The target is the growth inhibitor PemK from Candidatus Kaiserbacteria.

Target sequence: MTDRRGDVVATLFPFADGVSAKKRPALICAGPWRVTSTIEVCWVVMITTTILKGWPGDLKVPDPTTAGLPVPSIIRTLKLACIDTRNITRTIGTLDKATLAAVQRNIQKRLRG

Starting nanobody, numbered sequentially along the chain: QVQLVESGGGLVQAGGSLRLSCAASGRTDSIGLVGWFRQAPGKEREFVAAIITSNGKTYYADSVKGRFTISRDNAKNTVYLQMNSLKPEDTAVYYCAALLKDDDDQSPLDEDLYWGQGTQVTVSS

A model of the two together, with the target as the first chain:
Amino acid sequence: MTDRRGDVVATLFPFADGVSAKKRPALICAGPWRVTSTIEVCWVVMITTTILKGWPGDLKVPDPTTAGLPVPSIIRTLKLACIDTRNITRTIGTLDKATLAAVQRNIQKRLRG
Amino acid sequence: QVQLVESGGGLVQAGGSLRLSCAASGRTDSIGLVGWFRQAPGKEREFVAAIITSNGKTYYADSVKGRFTISRDNAKNTVYLQMNSLKPEDTAVYYCAALLKDDDDQSPLDEDLYWGQGTQVTVSS
């Protein structure tokens, strides 16, 4: 199983309305996990440029170029989703291990309540 | 649809100044971010500066901080890049780009940007 945590990908990302999905950059923060011979899933958090509208747990992308992002961006750790890896259209970059760990800690904090 | 037209490029001696303009037309009310990028021959296009339309917050590449200023004139749907203390390494084609806002956020994928055609800036030593 190849570890893909820290990869920045372009993927269809589901939105809270339950109907729409849009192509977005996202960080793989957990997985992948093979569920069946044909199904593989991972957990991603959305990446956006909406810096002025901070959400709790937002983290800055420290090096947008290495992450494959054309503009300054943030990782929105509250927009966590499980996706089928077949919805990933491409890998666009990577995040450093320290930032990945900070993302994972923010998610862990939310899971504990 | 958004269309962007850059202007203001030219030849200038090192230490000089230029002001680039990016005039936007079409669905300009949908623009969430306007940025400037540059590409020197044989190099990848690189980020220079950006401005968020909703609050005016600005961002700069380290190589241009203190020398370049991005600003916006909402009445004319125009974004400016004031370039001072120009150096020969600033020589490049400068591109304006716009990113449309979503109701929730602004997606920063490269293919979601609308690009202008570019304007040449040449800084002689």

All structures and binding effects here are computed predictions rather than laboratory measurements.

What happens with L33→W in CDR1, K57→W in CDR2 and D103→P in CDR3?

Result: The variant ranks higher and becomes the reference. W33 packs against target V71, which leucine only grazed, and W57 reaches target I51, where lysine had no stable contact. Position 103 stays unengaged. The pose shifts, and binder D105 trades its salt bridge to target K79 for a backbone hydrogen bond with T49. Covering hydrophobic side chains with large rings plausibly helps, though no mutation is tested alone.

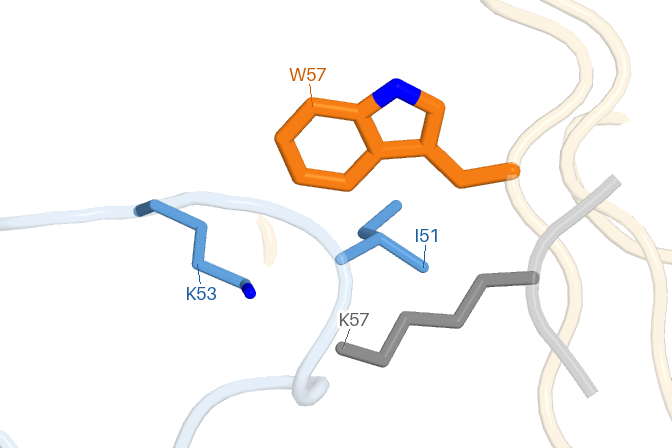
K57→W near target I51 and K53, with the old side chain gray, the new one orange and target residues blue. Each close-up shows one of several predicted models, with close polar atoms joined by dashes; the discussion ignores those that don't recur across predictions.

What does L113→F do, late in CDR3?

Result: It is predicted to bind better and is kept. Both side chains rest on target P70, but a flat ring may cover proline more fully. Framework F47 also gains contact with target V71, while binder D102 loses its salt bridge to target R24.

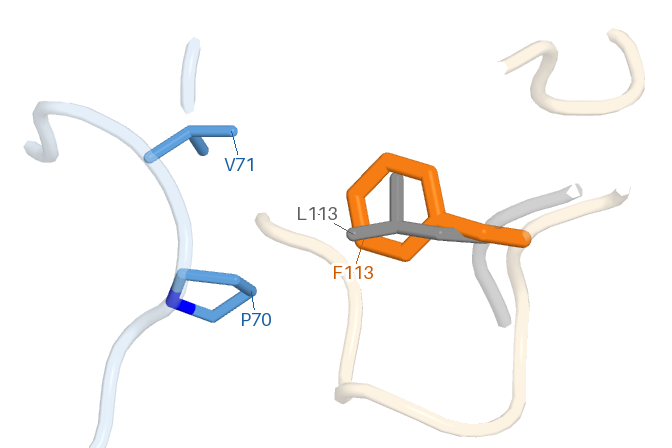
L113→F beside target P70 and V71.

How does E111→Y fare in the same loop?

Result: It ranks far lower, so the reference stands. Glutamate formed salt bridges with target K23 and R90. Tyrosine instead packs on target T49, P70 and V71 in a shifted pose, and binder D105 loses its backbone bond to T49. The added packing apparently cannot replace those polar anchors.

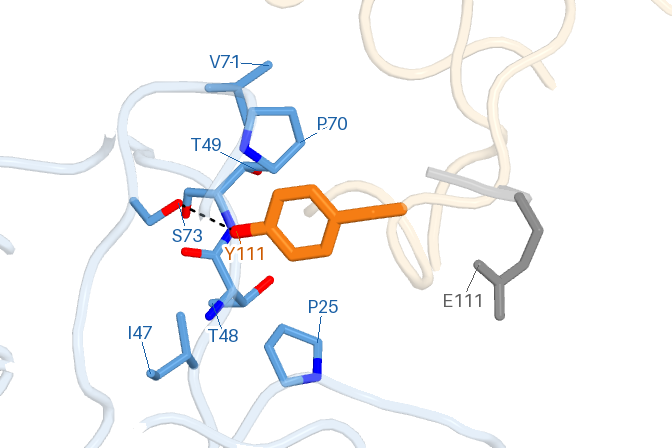
E111→Y with target T49, P70 and V71, the old binder laid onto the new pose.

What about D104→E, S107→Y and L109→W, all in CDR3?

Result: The trio comes out far behind and is dropped. No reliable pose emerges. In the reference, D104 pairs with target R24, and L109 packs against target A10, K23, R24 and P25. S107 nestles against target I47 and T48, hydrogen bonding to the backbone of I47, T48 and T49, and to S73. Bulky rings may not fit here, but the individual effects cannot be separated.

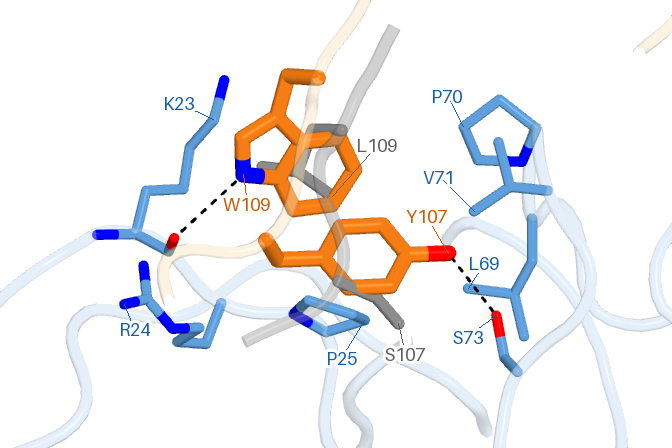
S107→Y and L109→W near target K23, R24, P25 and S73.

How do the CDR3 mutations D105→E, S107→Q and E111→R play out?

Result: This is a much poorer predicted binder and is set aside. With its placement uncertain, only the old contacts offer clues. D105 bonded to the backbone of target T49, glutamine outgrows the serine at 107, and arginine puts a positive charge where E111 paired with target K23 and R90. Any of these could contribute.

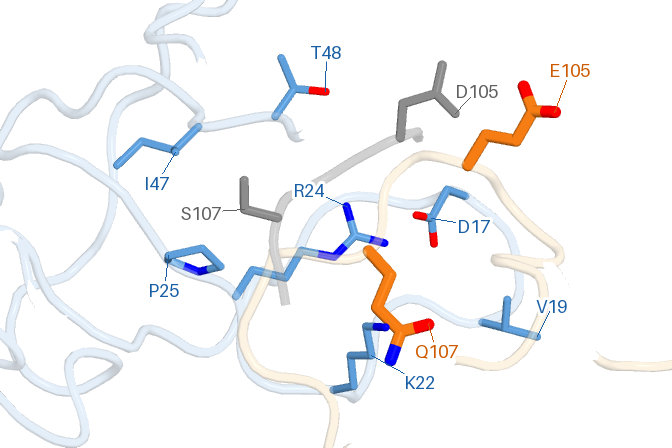
S107→Q and D105→E, laid onto the earlier pose, near target R24, I47 and T48.

What follows from I52→L in CDR2 with D102→E and S107→W in CDR3?

Result: The variant scores far below the reference, which stays. It adopts a different pose. The binder's previously unengaged position 52 now meets target T50, while position 102 swaps a salt bridge with target K22 for glancing contact. W107 packs broadly, including on target R24, P25 and V71, but lacks serine's hydrogen bonds. That loss is a plausible contributor.

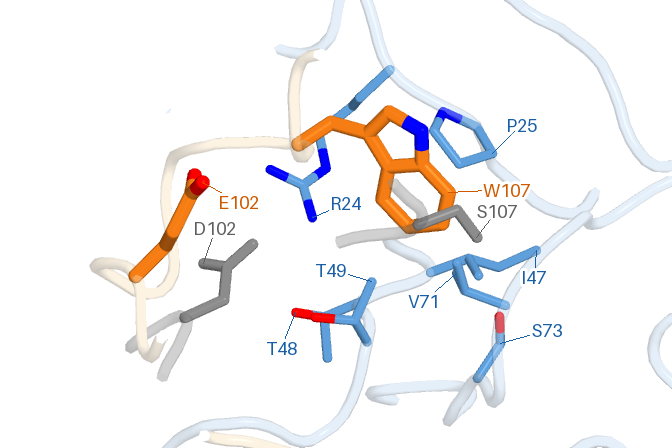
S107→W and D102→E with target R24, P25 and I47, the old binder laid onto the new pose.

What is the effect of Q106→N in CDR3?

Result: It comes out ahead in the prediction and is carried forward. Both amides pack against target R24, and the new contacts lie elsewhere: binder P103 and D104 reach target F15, and binder D112 pairs with target K22. The shorter side chain may let the loop settle differently.

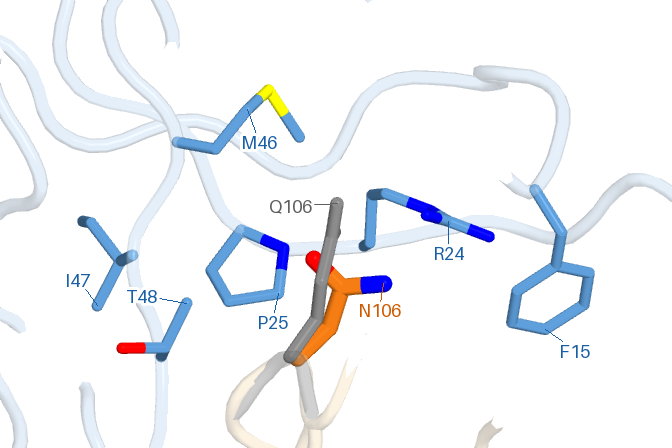
Q106→N near target F15 and R24.

Where does D104→Y in CDR3 leave the design?

Result: It is predicted to bind much worse and is discarded. Tyrosine keeps the contact with target F15 but loses aspartate's salt bridge to R24 and hydrogen bond to the A16 backbone. Binder D105 and S107 each lose a hydrogen bond too, suggesting that the aspartate helps position the loop.

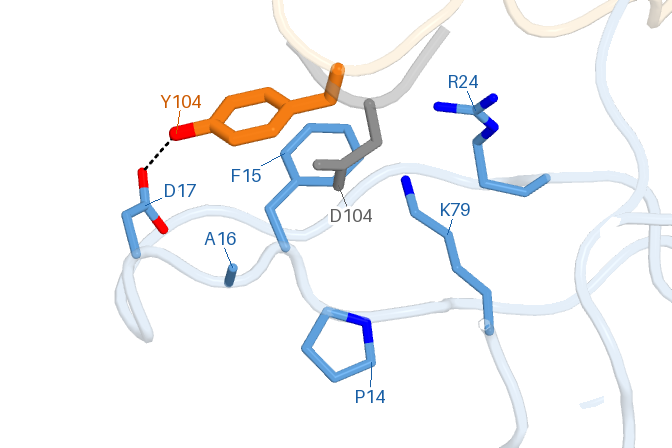
D104→Y beside target F15, A16 and R24.

How does P108→L in CDR3 compare?

Result: It ranks far lower, and proline stays. Proline rested on target V71, whereas leucine packs against target P25, I47, T48 and T49. Neighboring S107 loses its bonds to target I47 and S73. Proline's compact, rigid ring probably keeps that serine in place.

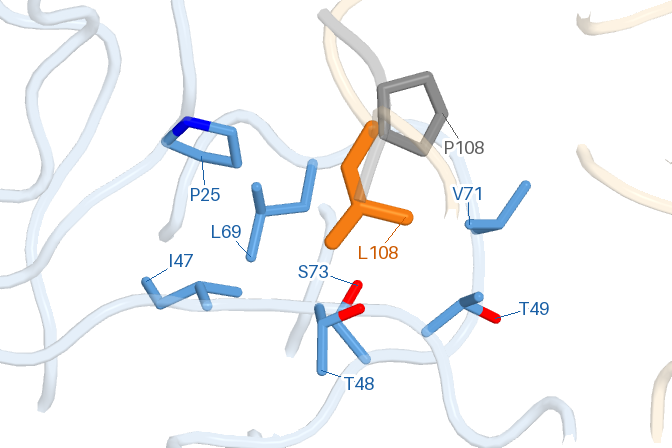
P108→L among target P25, I47, T48, T49 and V71.

What does D110→A change in CDR3?

Result: The prediction is about level, and the reference keeps aspartate. Either residue only brushes target P70, so this charge seems to matter little.

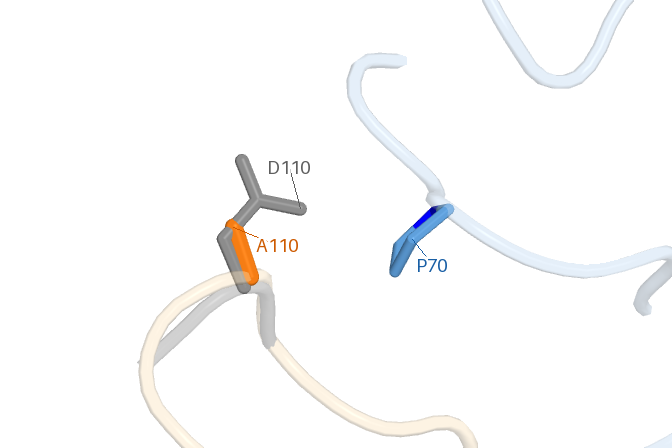
D110→A near target P70.

What happens with D104→P in CDR3?

Result: It falls far behind the reference and is not kept. Proline holds none of aspartate's contacts with target F15, A16 and R24. Binder D105 gains a salt bridge to target K79, but W57, Y59 and P103 each lose packing. As with tyrosine, removing the acidic group seems to unsettle more than one position.

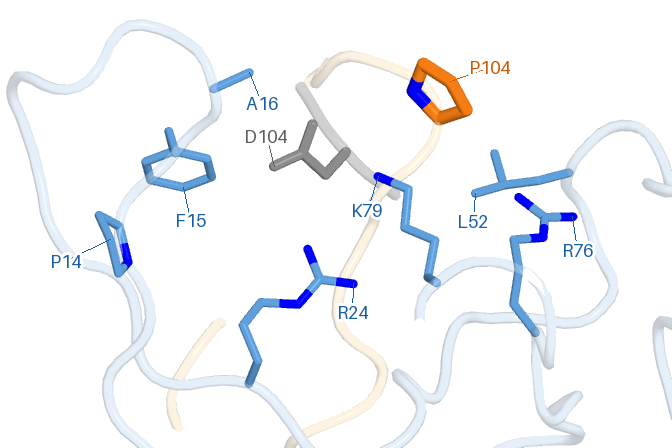
D104→P near target F15, A16, R24 and K79.

How does F113→R fare in CDR3?

Result: It is a far poorer predicted binder, so phenylalanine remains. The ring lay against target P70, and with arginine the complex has no dependable pose. A flexible, charged side chain is probably ill suited to this nonpolar spot.

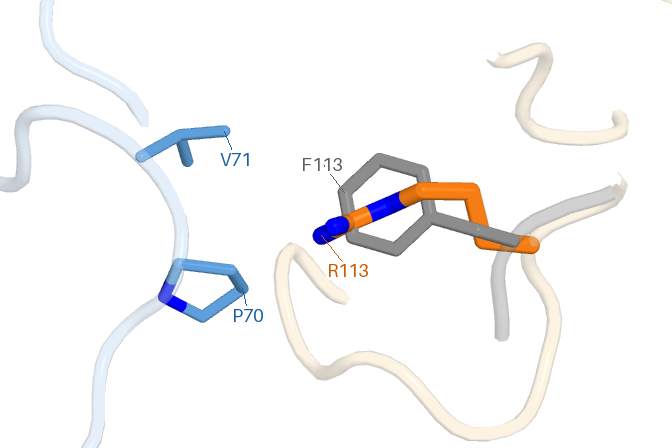
F113→R, laid onto the earlier pose, beside target P70 and V71.

What comes of N55→D in CDR2 with K101→R and D105→N in CDR3?

Result: The variant scores above the reference and replaces it. Positions 55 and 101 make no lasting target contact before or after. N105 keeps the backbone bond to target T49 and packs on target I51 instead of L52, while binder D104 loses its salt bridge to target R24. A neutral amide may suit these hydrophobic neighbors, but the contacts do not clearly explain the gain.

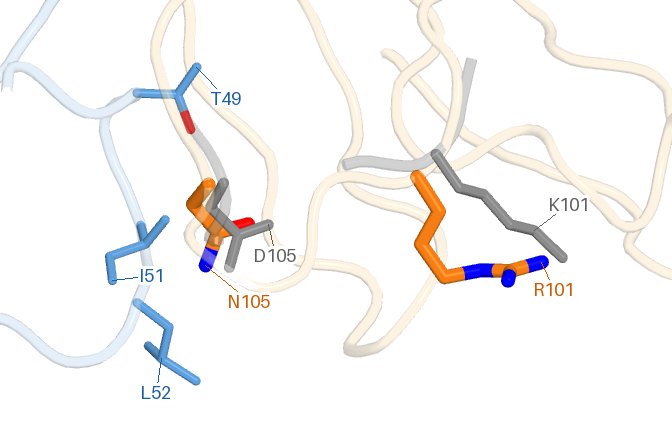
D105→N and K101→R, with target T49, I51 and L52.

What does Y59→V do in CDR2?

Result: It is predicted to bind far worse, and tyrosine is retained. Tyrosine spans target T50 and P72, while valine reaches only P72. The site appears to need the ring's reach as well as a nonpolar surface.

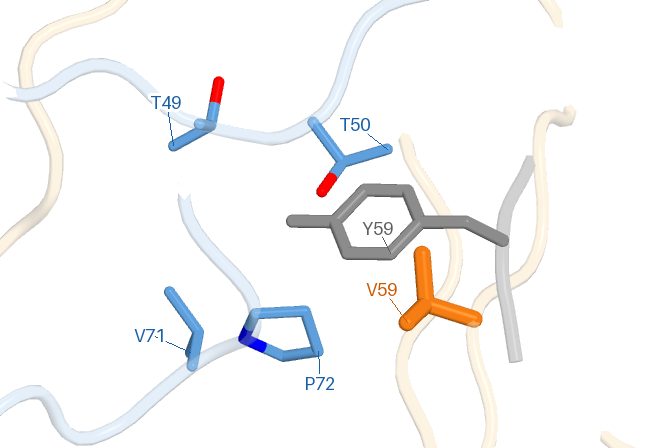
Y59→V beside target T50 and P72.

How do N105→R, S107→I and L109→R in CDR3 compare?

Result: They rank far lower and are dropped. No trustworthy pose is found. Arginines replace residues that packed on target I51 and on target A10, K23 and P25, adding positive charge near a basic surface. Isoleucine lacks serine's hydroxyl. Each is a possible cause, and this step cannot distinguish them.

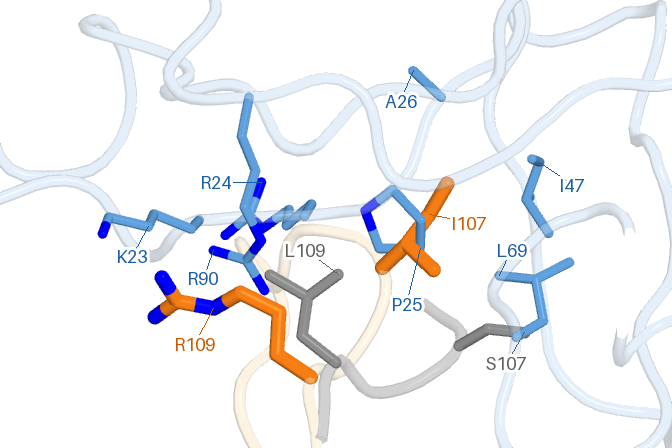
S107→I and L109→R, laid onto the earlier pose, near target K23, R24, P25 and I47.

What about F113→A in CDR3?

Result: It comes out far behind, leaving the reference unchanged. Alanine removes the ring that covered target P70, and the pose becomes uncertain. Together with leucine and arginine at this position, that suggests a need for both size and hydrophobicity.

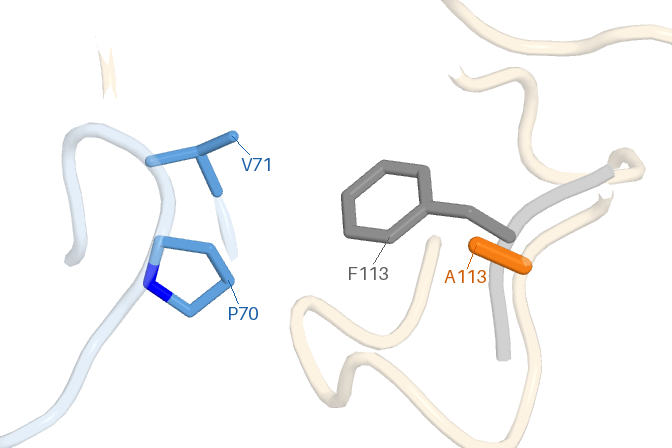
F113→A near target P70 and V71.

The best design overall carries L33→W, N55→D, K57→W, K101→R, D103→P, D105→N, Q106→N and L113→F. It ranks far above the start, with a confidently predicted interface.

Its sequence: QVQLVESGGGLVQAGGSLRLSCAASGRTDSIGWVGWFRQAPGKEREFVAAIITSDGWTYYADSVKGRFTISRDNAKNTVYLQMNSLKPEDTAVYYCAALLRDPDNNSPLDEDFYWGQGTQVTVSS

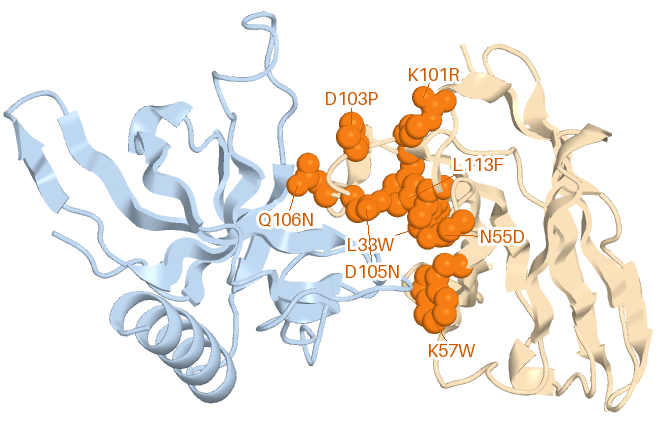
The final complex, with the target pale blue, the binder pale orange and side chains that differ from the start as orange spheres.

For this target, the predictions favor aromatic cover over the P70–P72 loop, supplied by binder W33, F37, F47, Y59 and F113, with W57 on target I51 and L52. The evidence is clearest at binder positions 59 and 113, where shrinking the side chain is costly, as is adding a positive charge at 113.

Along target I47–T49, they favor compact residues and backbone hydrogen bonds: N105, then S107 supported by P108. Nearby, N106 packs on target R24, and L109 on target A10, K23 and P25. Every larger residue at 107 fares badly, though always alongside other mutations.

The target's basic residues are best met by acids. In the final model, binder D102, D104 and E111 pair with target K22, K79 and R90, respectively. Partners can vary, but removing the acid at 104 or 111 is heavily penalized, whereas 110 tolerates alanine. Above all, the predictions argue against trading CDR3's salt bridges and hydrogen bonds for extra bulk.